Substitutions in a nanobody designed against a SecB family chaperone

The starting design was a 118-residue nanobody that lay against a strand and neighboring loops of a SecB family protein export chaperone from Enterobacterales. All structures and binding effects described here were inferred by computation, and none was measured. Numbering runs sequentially along each chain rather than following an antibody scheme.

Target: MNIKLFNKKVQGMSLKRHEAKDKKKPKIKIKITNEIFNNIKDETIFRARFNVTVLAENTAEVEVIYDFDFKSDCKVDDEFTKSLSVRSDAPHLAFPYIKTYIESVLQLSGYGNVNLPYFDFVEEPADID

Starting design: EVQLQESGGGLVQAGGSLRLSCAASGSTLSLYTVGWYRQAPGKQREVVAVIYRSGSTKYVDSVKGRFTISRDNAKNTVYLQMNSLKPEDTAVYYCNVQIRGGTIEIEWGKGTLVTVSS

Backbone model:
Amino acid sequence: MNIKLFNKKVQGMSLKRHEAKDKKKPKIKIKITNEIFNNIKDETIFRARFNVTVLAENTAEVEVIYDFDFKSDCKVDDEFTKSLSVRSDAPHLAFPYIKTYIESVLQLSGYGNVNLPYFDFVEEPADID
Amino acid sequence: EVQLQESGGGLVQAGGSLRLSCAASGSTLSLYTVGWYRQAPGKQREVVAVIYRSGSTKYVDSVKGRFTISRDNAKNTVYLQMNSLKPEDTAVYYCNVQIRGGTIEIEWGKGTLVTVSS
Repeated sequence: MNIKLFNKKVQGMSLKRHEAKDKKKPKIKIKITNEIFNNIKDETIFRARFNVTVLAENTAEVEVIYDFDFKSDCKVDDEFTKSLSVRSDAPHLAFPYIKTYIESVLQLSGYGNVNLPYFDFVEEPADID
Repeated sequence: EVQLQESGGGLVQAGGSLRLSCAASGSTLSLYTVGWYRQAPGKQREVVAVIYRSGSTKYVDSVKGRFTISRDNAKNTVYLQMNSLKPEDTAVYYCNVQIRGGTIEIEWGKGTLVTVSS
């Protein structure tokens, strides 16, 4: 593995109730985007910022902006940001924390157990904007 | 609009086999990542096996070599062949789909109970 997670921080989150009385079986909708930030003082460090929105219909909507700092074994340049290390390894390492955070927020907030699936970003890498 | 129906659960003795089916209506399963999950009483729902849109498969270590996930596109169905069943495989088994696009839509089935007696 070419990268190592060494820091993480939630930058912001929101939670709001979602209510619709006559809905059939509620669906779960997830939007995931990420942005990559280079460290100008250390060319081997980058930050992956995930913006994840989970809408559990007739329950709640959670949005979290969650930052993950990685150390790479090589220089972080434009070619690196398009690489599998960024598109696959970074989200693969980060998503267990994001999943746990969102599920915990919903449970602790009284919305019960909302089951998010397992995502495999090695098999299905993230798109880069 | 995707609706999932699991079937094939039941009571089986240890060492036996079962084949679970996850049939879909309202959409074509070959377009999605499909997974089998299980939830034992008092435990969190855990992934068992996944078949990706590519056709690649992945398994949790405890079922490798015993369980096989497969897809039959003609029948719009995903299967979980479970061999050499153990009492610890007892759980409600759920299928889900991940419908990937600008957003990812998740649809869970209702579940089918598998009980493995010793």

The binder's CDR3 paired with the target strand, I104 and I106 forming backbone hydrogen bonds with target I30 and I28. Binder Q98 and framework residues Y37, R45, V47 and W108 covered the target loop from N115 to F119. Binder T33, Y52, R53, S56, K58 and R100 met an acidic patch of target D120, E123 and E124. All substitutions were in the binder, and each mutant was built from and compared with the current lead, the best design up to that point.

Benchmarked against the starting design, Y52R+S56K+I106Y ranked far lower for predicted binding and gave no reliable pose. It replaced two CDR2 hydrogen-bonding side chains at the acidic patch and enlarged the residue packed against target I28, I30 and P117. Crowding there was possible, but the three effects could not be separated.

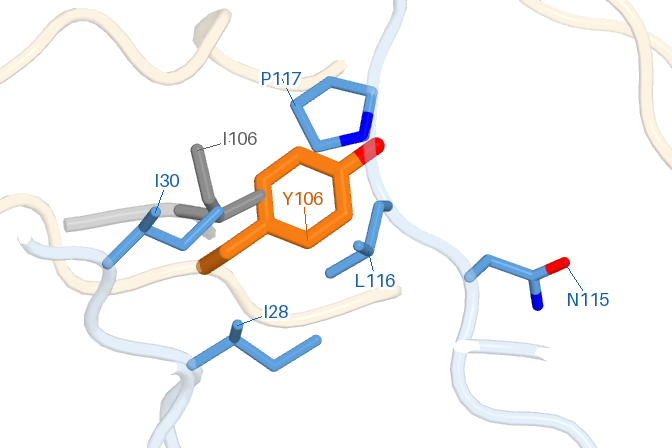
I106Y laid onto the earlier pose near target I28, I30 and P117, with the old side chain gray, the new one orange and target residues blue. Dashes in these pictures mark polar contacts in a single prediction; a bond that most other predictions lack is treated as absent in the text.

Swapping in R53N was predicted to make a stronger binder. This CDR2 position gave up its salt bridge to target E124 and kept no steady contact, while binder Y37 gained packing on target Y118. The contacts did not clearly explain the gain. The mutant became the current lead.

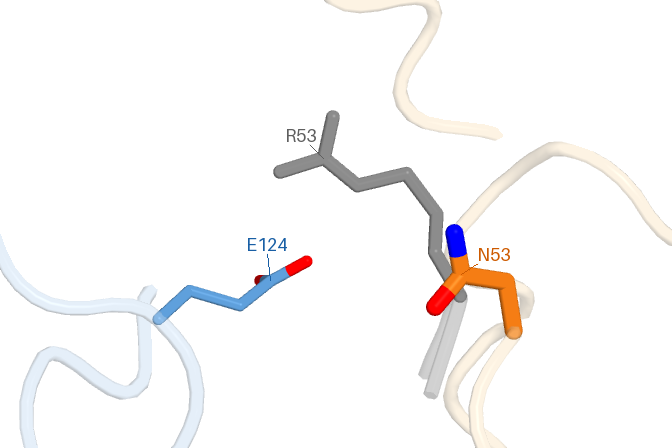
R53N beside target E124.

Introduced alone, Y52R was a predicted setback. Tyrosine had packed on all three target acids and hydrogen-bonded to D120. Arginine formed salt bridges with D120 and E123 but left E124, and the links from binder T33 to target E124 and binder E107 to target K27 disappeared. A ring's broad surface apparently suited this spot better than added charge.

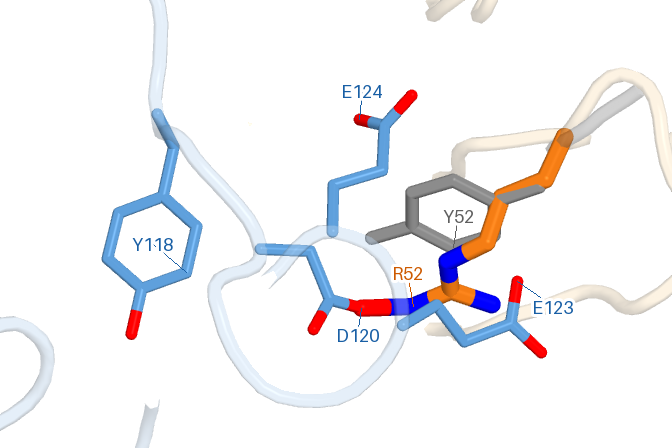
Y52R with target D120, E123 and E124.

Once K58T+N96M+I104M was made, the modelled interaction was severely undermined, and no dependable placement remained. The mutant removed the lysine that bridged to target D120, enlarged a CDR3 residue that only grazed target P117, and put a flexible methionine against target F119. Any of these could have contributed.

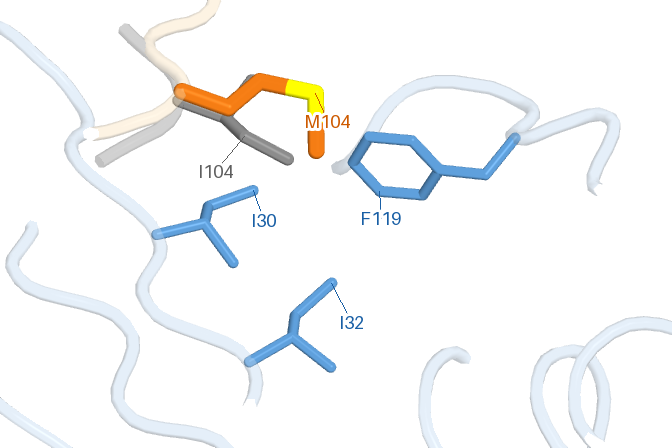
I104M laid onto the earlier pose near target I30, I32 and F119.

The computed reading on T28P+N53R+I106L was a large loss in affinity, without a settled pose. Binder T28, in CDR1, and N53 had no steady target contacts, and R53 had been compatible with the starting pose. Suspicion therefore fell on proline's backbone restriction or leucine's different branching against target I28 and I30.

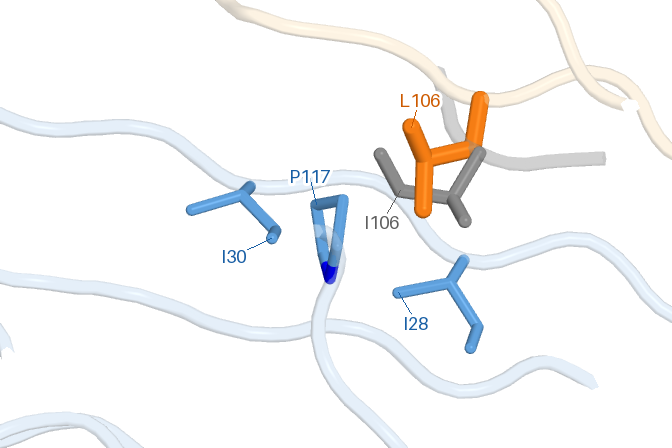
I106L with target I28, I30 and P117.

Against the current lead, K58G+E105H+I106F ranked far lower in predicted binding and could not be placed with confidence. Glycine deleted the side chain that paired with target D120, histidine replaced a glutamate lying on target K29, and phenylalanine added bulk near target P117. No single cause was isolated.

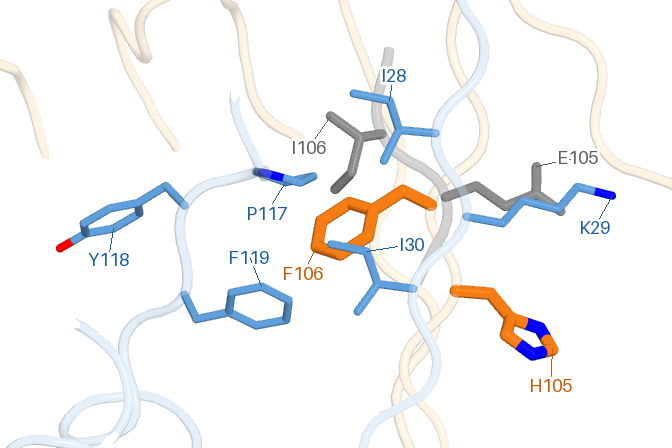
I106F and E105H with target I28, K29, I30 and P117.

Swapping in K58R+I104Q+E105D was expected to leave a much weaker binder, whose position was unresolved. Charge was conserved at 58 and 105, but glutamine put a polar amide where isoleucine had packed on target F119. That mismatch was a plausible, unproven cause.

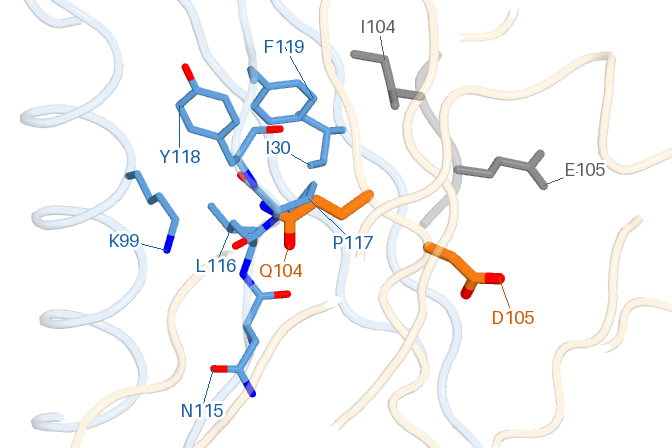
I104Q and E105D laid onto the earlier pose near target I30, P117 and F119.

Y52G+T103E+I106Q was a major predicted setback and yielded no trustworthy complex. It stripped the ring from the acidic patch, added a charge where threonine had brushed target I30 and K31, and made position 106 polar. Lost packing on both sides of the interface may have been responsible.

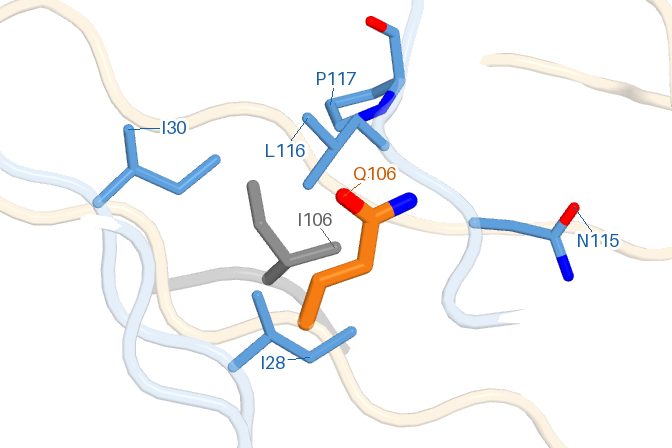
I106Q laid onto the earlier pose near target I28, I30 and P117.

With Q98E+T103V+I106A in place, the computed interaction was greatly weakened and the pose became uncertain. Binder Q98 had packed on target P117 and F119 and hydrogen-bonded to the Y118 backbone, a setting likely to disfavor a negative charge. The other substitutions removed a peripheral hydroxyl and shortened the side chain facing target I28 and I30.

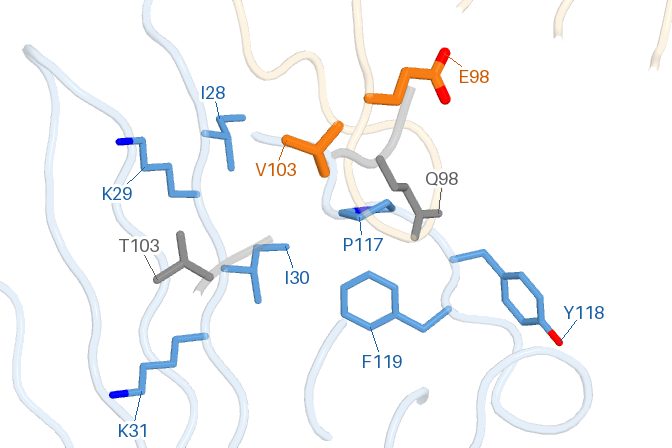
Q98E and T103V with target K29, K31, P117, Y118 and F119.

For I106K, the prediction was a large loss in affinity, with no credible pose. This single substitution placed a charge where isoleucine had packed among target I28, I30 and P117. The cost of shielding that charge from water offered a likely explanation.

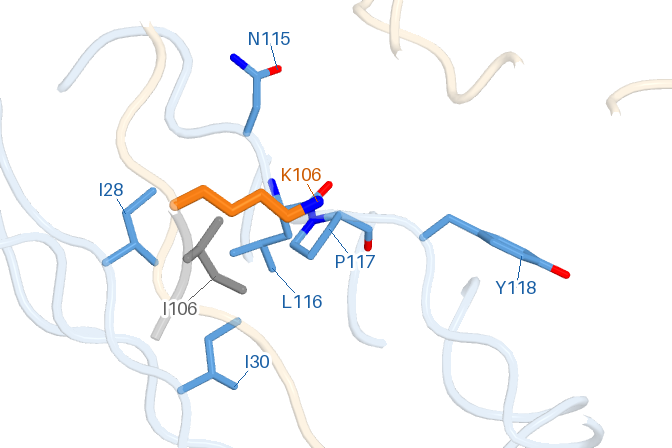
I106K laid onto the earlier pose near target I28, I30 and P117.

Benchmarked against the current lead, K58Y+R100F+I106V ranked lower for predicted binding. Tyrosine traded the salt bridge with target D120 for packing on Y118, and phenylalanine still touched target E124 but could not pair with its charge. Valine kept the backbone bond to target I28 but packed only on P117. Binder E107 gained packing on target K27 and lost its bridge to K25. Fewer charge pairs may have accounted for the decline.

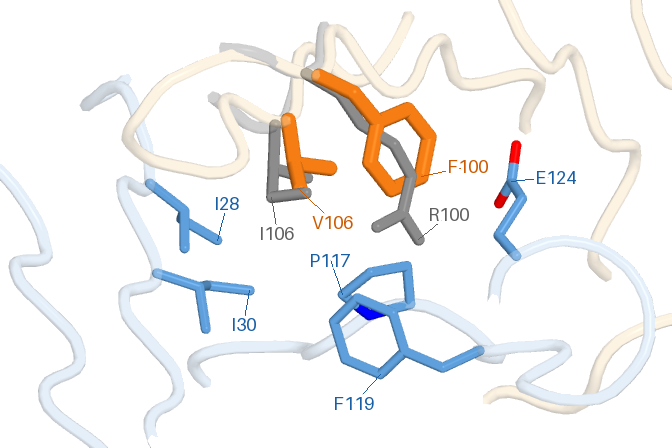
I106V and R100F with target I28, I30, P117 and E124.

Swapping in T33K+I104L+I106N was predicted to give a far weaker binder, and no clear pose emerged. Lysine replaced the CDR1 threonine that hydrogen-bonded to target E124, while both strand-pairing isoleucines changed. Asparagine seemed poorly suited to the nonpolar site at 106, although its effect was not isolated.

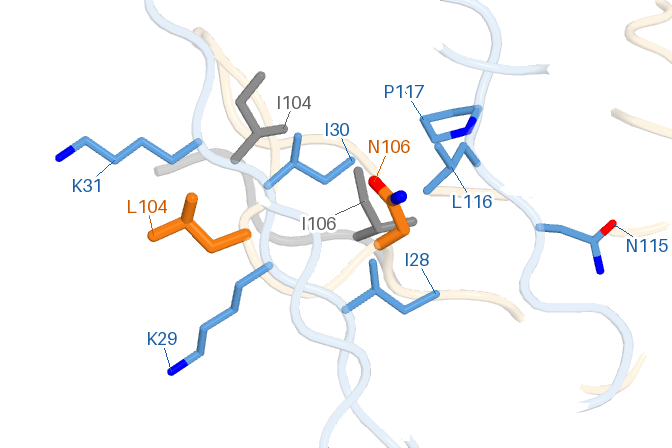
I104L and I106N laid onto the earlier pose near target I28, I30 and P117.

Introduced by itself, I106F was a setback for predicted binding. The ring preserved all of isoleucine's contacts and also reached target L116, but binder E107 lost its salt bridge with target K27. The extra bulk may have strained the local fit despite the added packing.

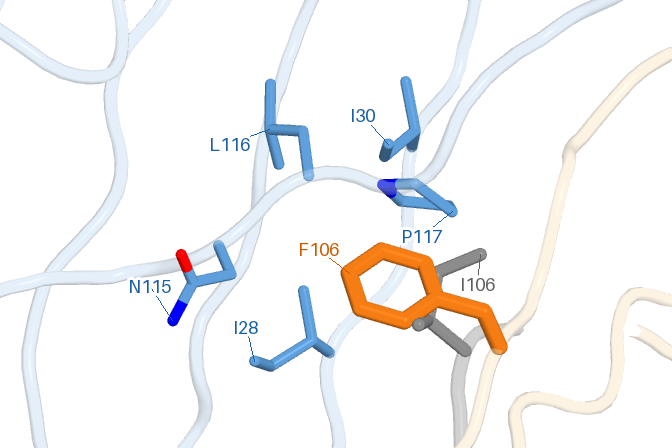
I106F with target I28, I30, L116 and P117.

Once Y52F+I106A+E107R was made, the modelled interaction was strengthened. Phenylalanine lost the hydrogen bond to target D120 but still packed on all three acids. Alanine kept the backbone bond to target I28 and packed only on P117. Arginine gave up the bridges to target K25 and K27 and lay against K27 despite their like charges. Binder T103 gained packing on target K29, while binder E1 and W108 lost contact with target K27 and K25, respectively. These shifts did not explain the gain, but they suggested that a large side chain at 106 was dispensable. This mutant became the current lead.

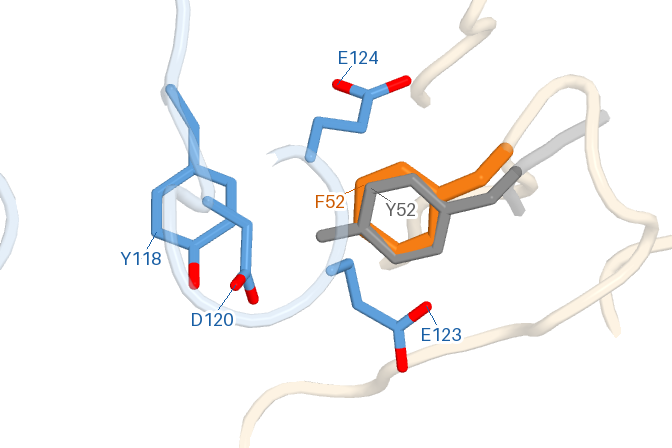
Y52F with target D120, E123 and E124.

The computed reading on N53R+K58H+T103V was no real difference in affinity. Arginine restored the salt bridge to target E124, histidine left target D120 for Y118, and valine packed on target K29 as threonine had. Binder V50 gained contact with target Y118 and binder S54 with target E123, while F52 lost target E124. Gains and losses may have cancelled, and the current lead was retained.

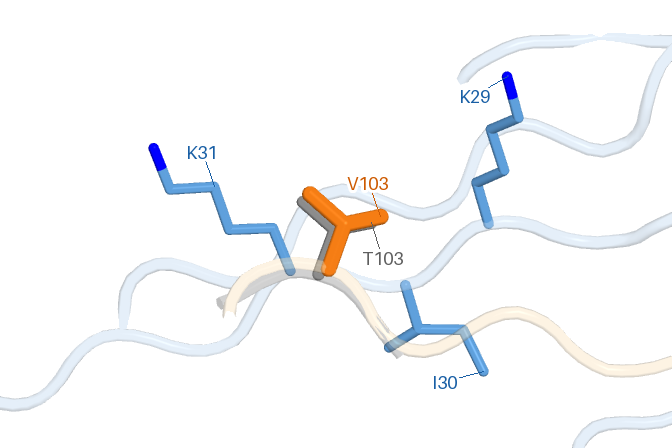
T103V with target K29, I30 and K31.

Compared with the current lead, R100F ranked far lower for predicted binding and lacked a reliable pose. It removed this design's only salt bridge to target E124. That loss may have mattered, although the earlier mutant containing F100 had held a pose without the bridge.

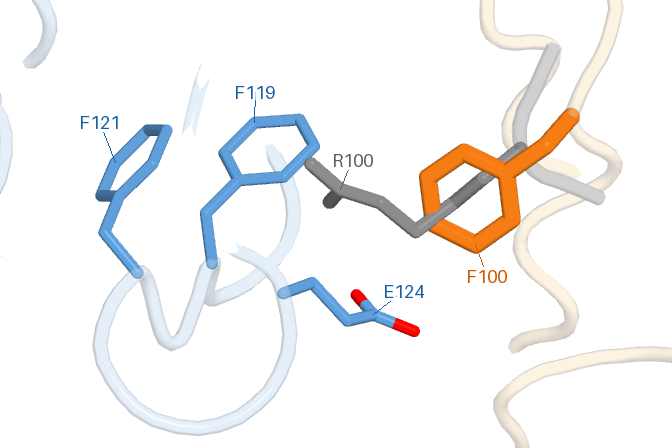
R100F with target F119, F121 and E124.

Swapping in N53R+Q98L+R100F was predicted to produce a stronger binder. R53 engaged target E124 through a salt bridge and a backbone hydrogen bond, while F100 packed on the same residue. Leucine lost glutamine's hydrogen bond to target Y118 but kept a nonpolar surface against P117 and F119. Binder V50 gained packing on target Y118, and T103 lost target K29. Since R100F alone had fared so poorly, its partners evidently compensated, perhaps by moving the salt bridge to position 53. This mutant became the current lead.

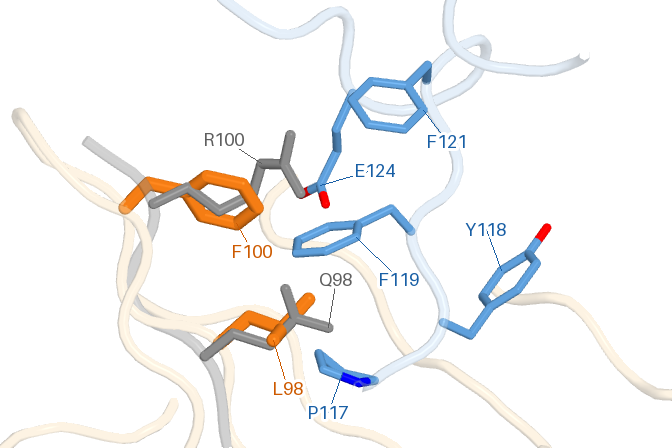
Q98L and R100F with target P117, Y118, F119 and E124.

That design was the best overall. It differed from the start by Y52F+Q98L+R100F+I106A+E107R, with R53 restored. It ranked far above the start for predicted binding, and its modelled interface carried moderate confidence.

Final design: EVQLQESGGGLVQAGGSLRLSCAASGSTLSLYTVGWYRQAPGKQREVVAVIFRSGSTKYVDSVKGRFTISRDNAKNTVYLQMNSLKPEDTAVYYCNVLIFGGTIEARWGKGTLVTVSS

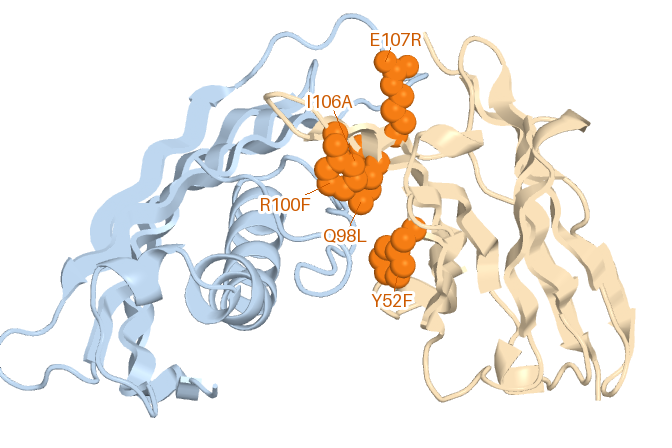
The final complex, with the target pale blue, the binder pale orange and side chains that differ from the start as orange spheres.

The predictions favored backbone pairing of binder 104 and 106 with target I30 and I28, together with coverage of target N115 to F119 by the framework and an uncharged glutamine or leucine at 98. Isoleucine at 104 and alanine or isoleucine at 106 appeared in the leading designs. At the acidic patch, the predictions favored an aromatic ring at 52, hydrogen bonds from T33 and S56, and an arginine at 53 or 100 to pair with target E124. Lysine at 58 paired with target D120 in every lead, though one mutant with histidine there did about as well. Lysine or phenylalanine at 106, arginine at 52, and removal of the last salt bridge to target E124 were disfavored. Polar residues at 104 or 106 and glutamate at 98 also looked unpromising, but were tested only in combinations.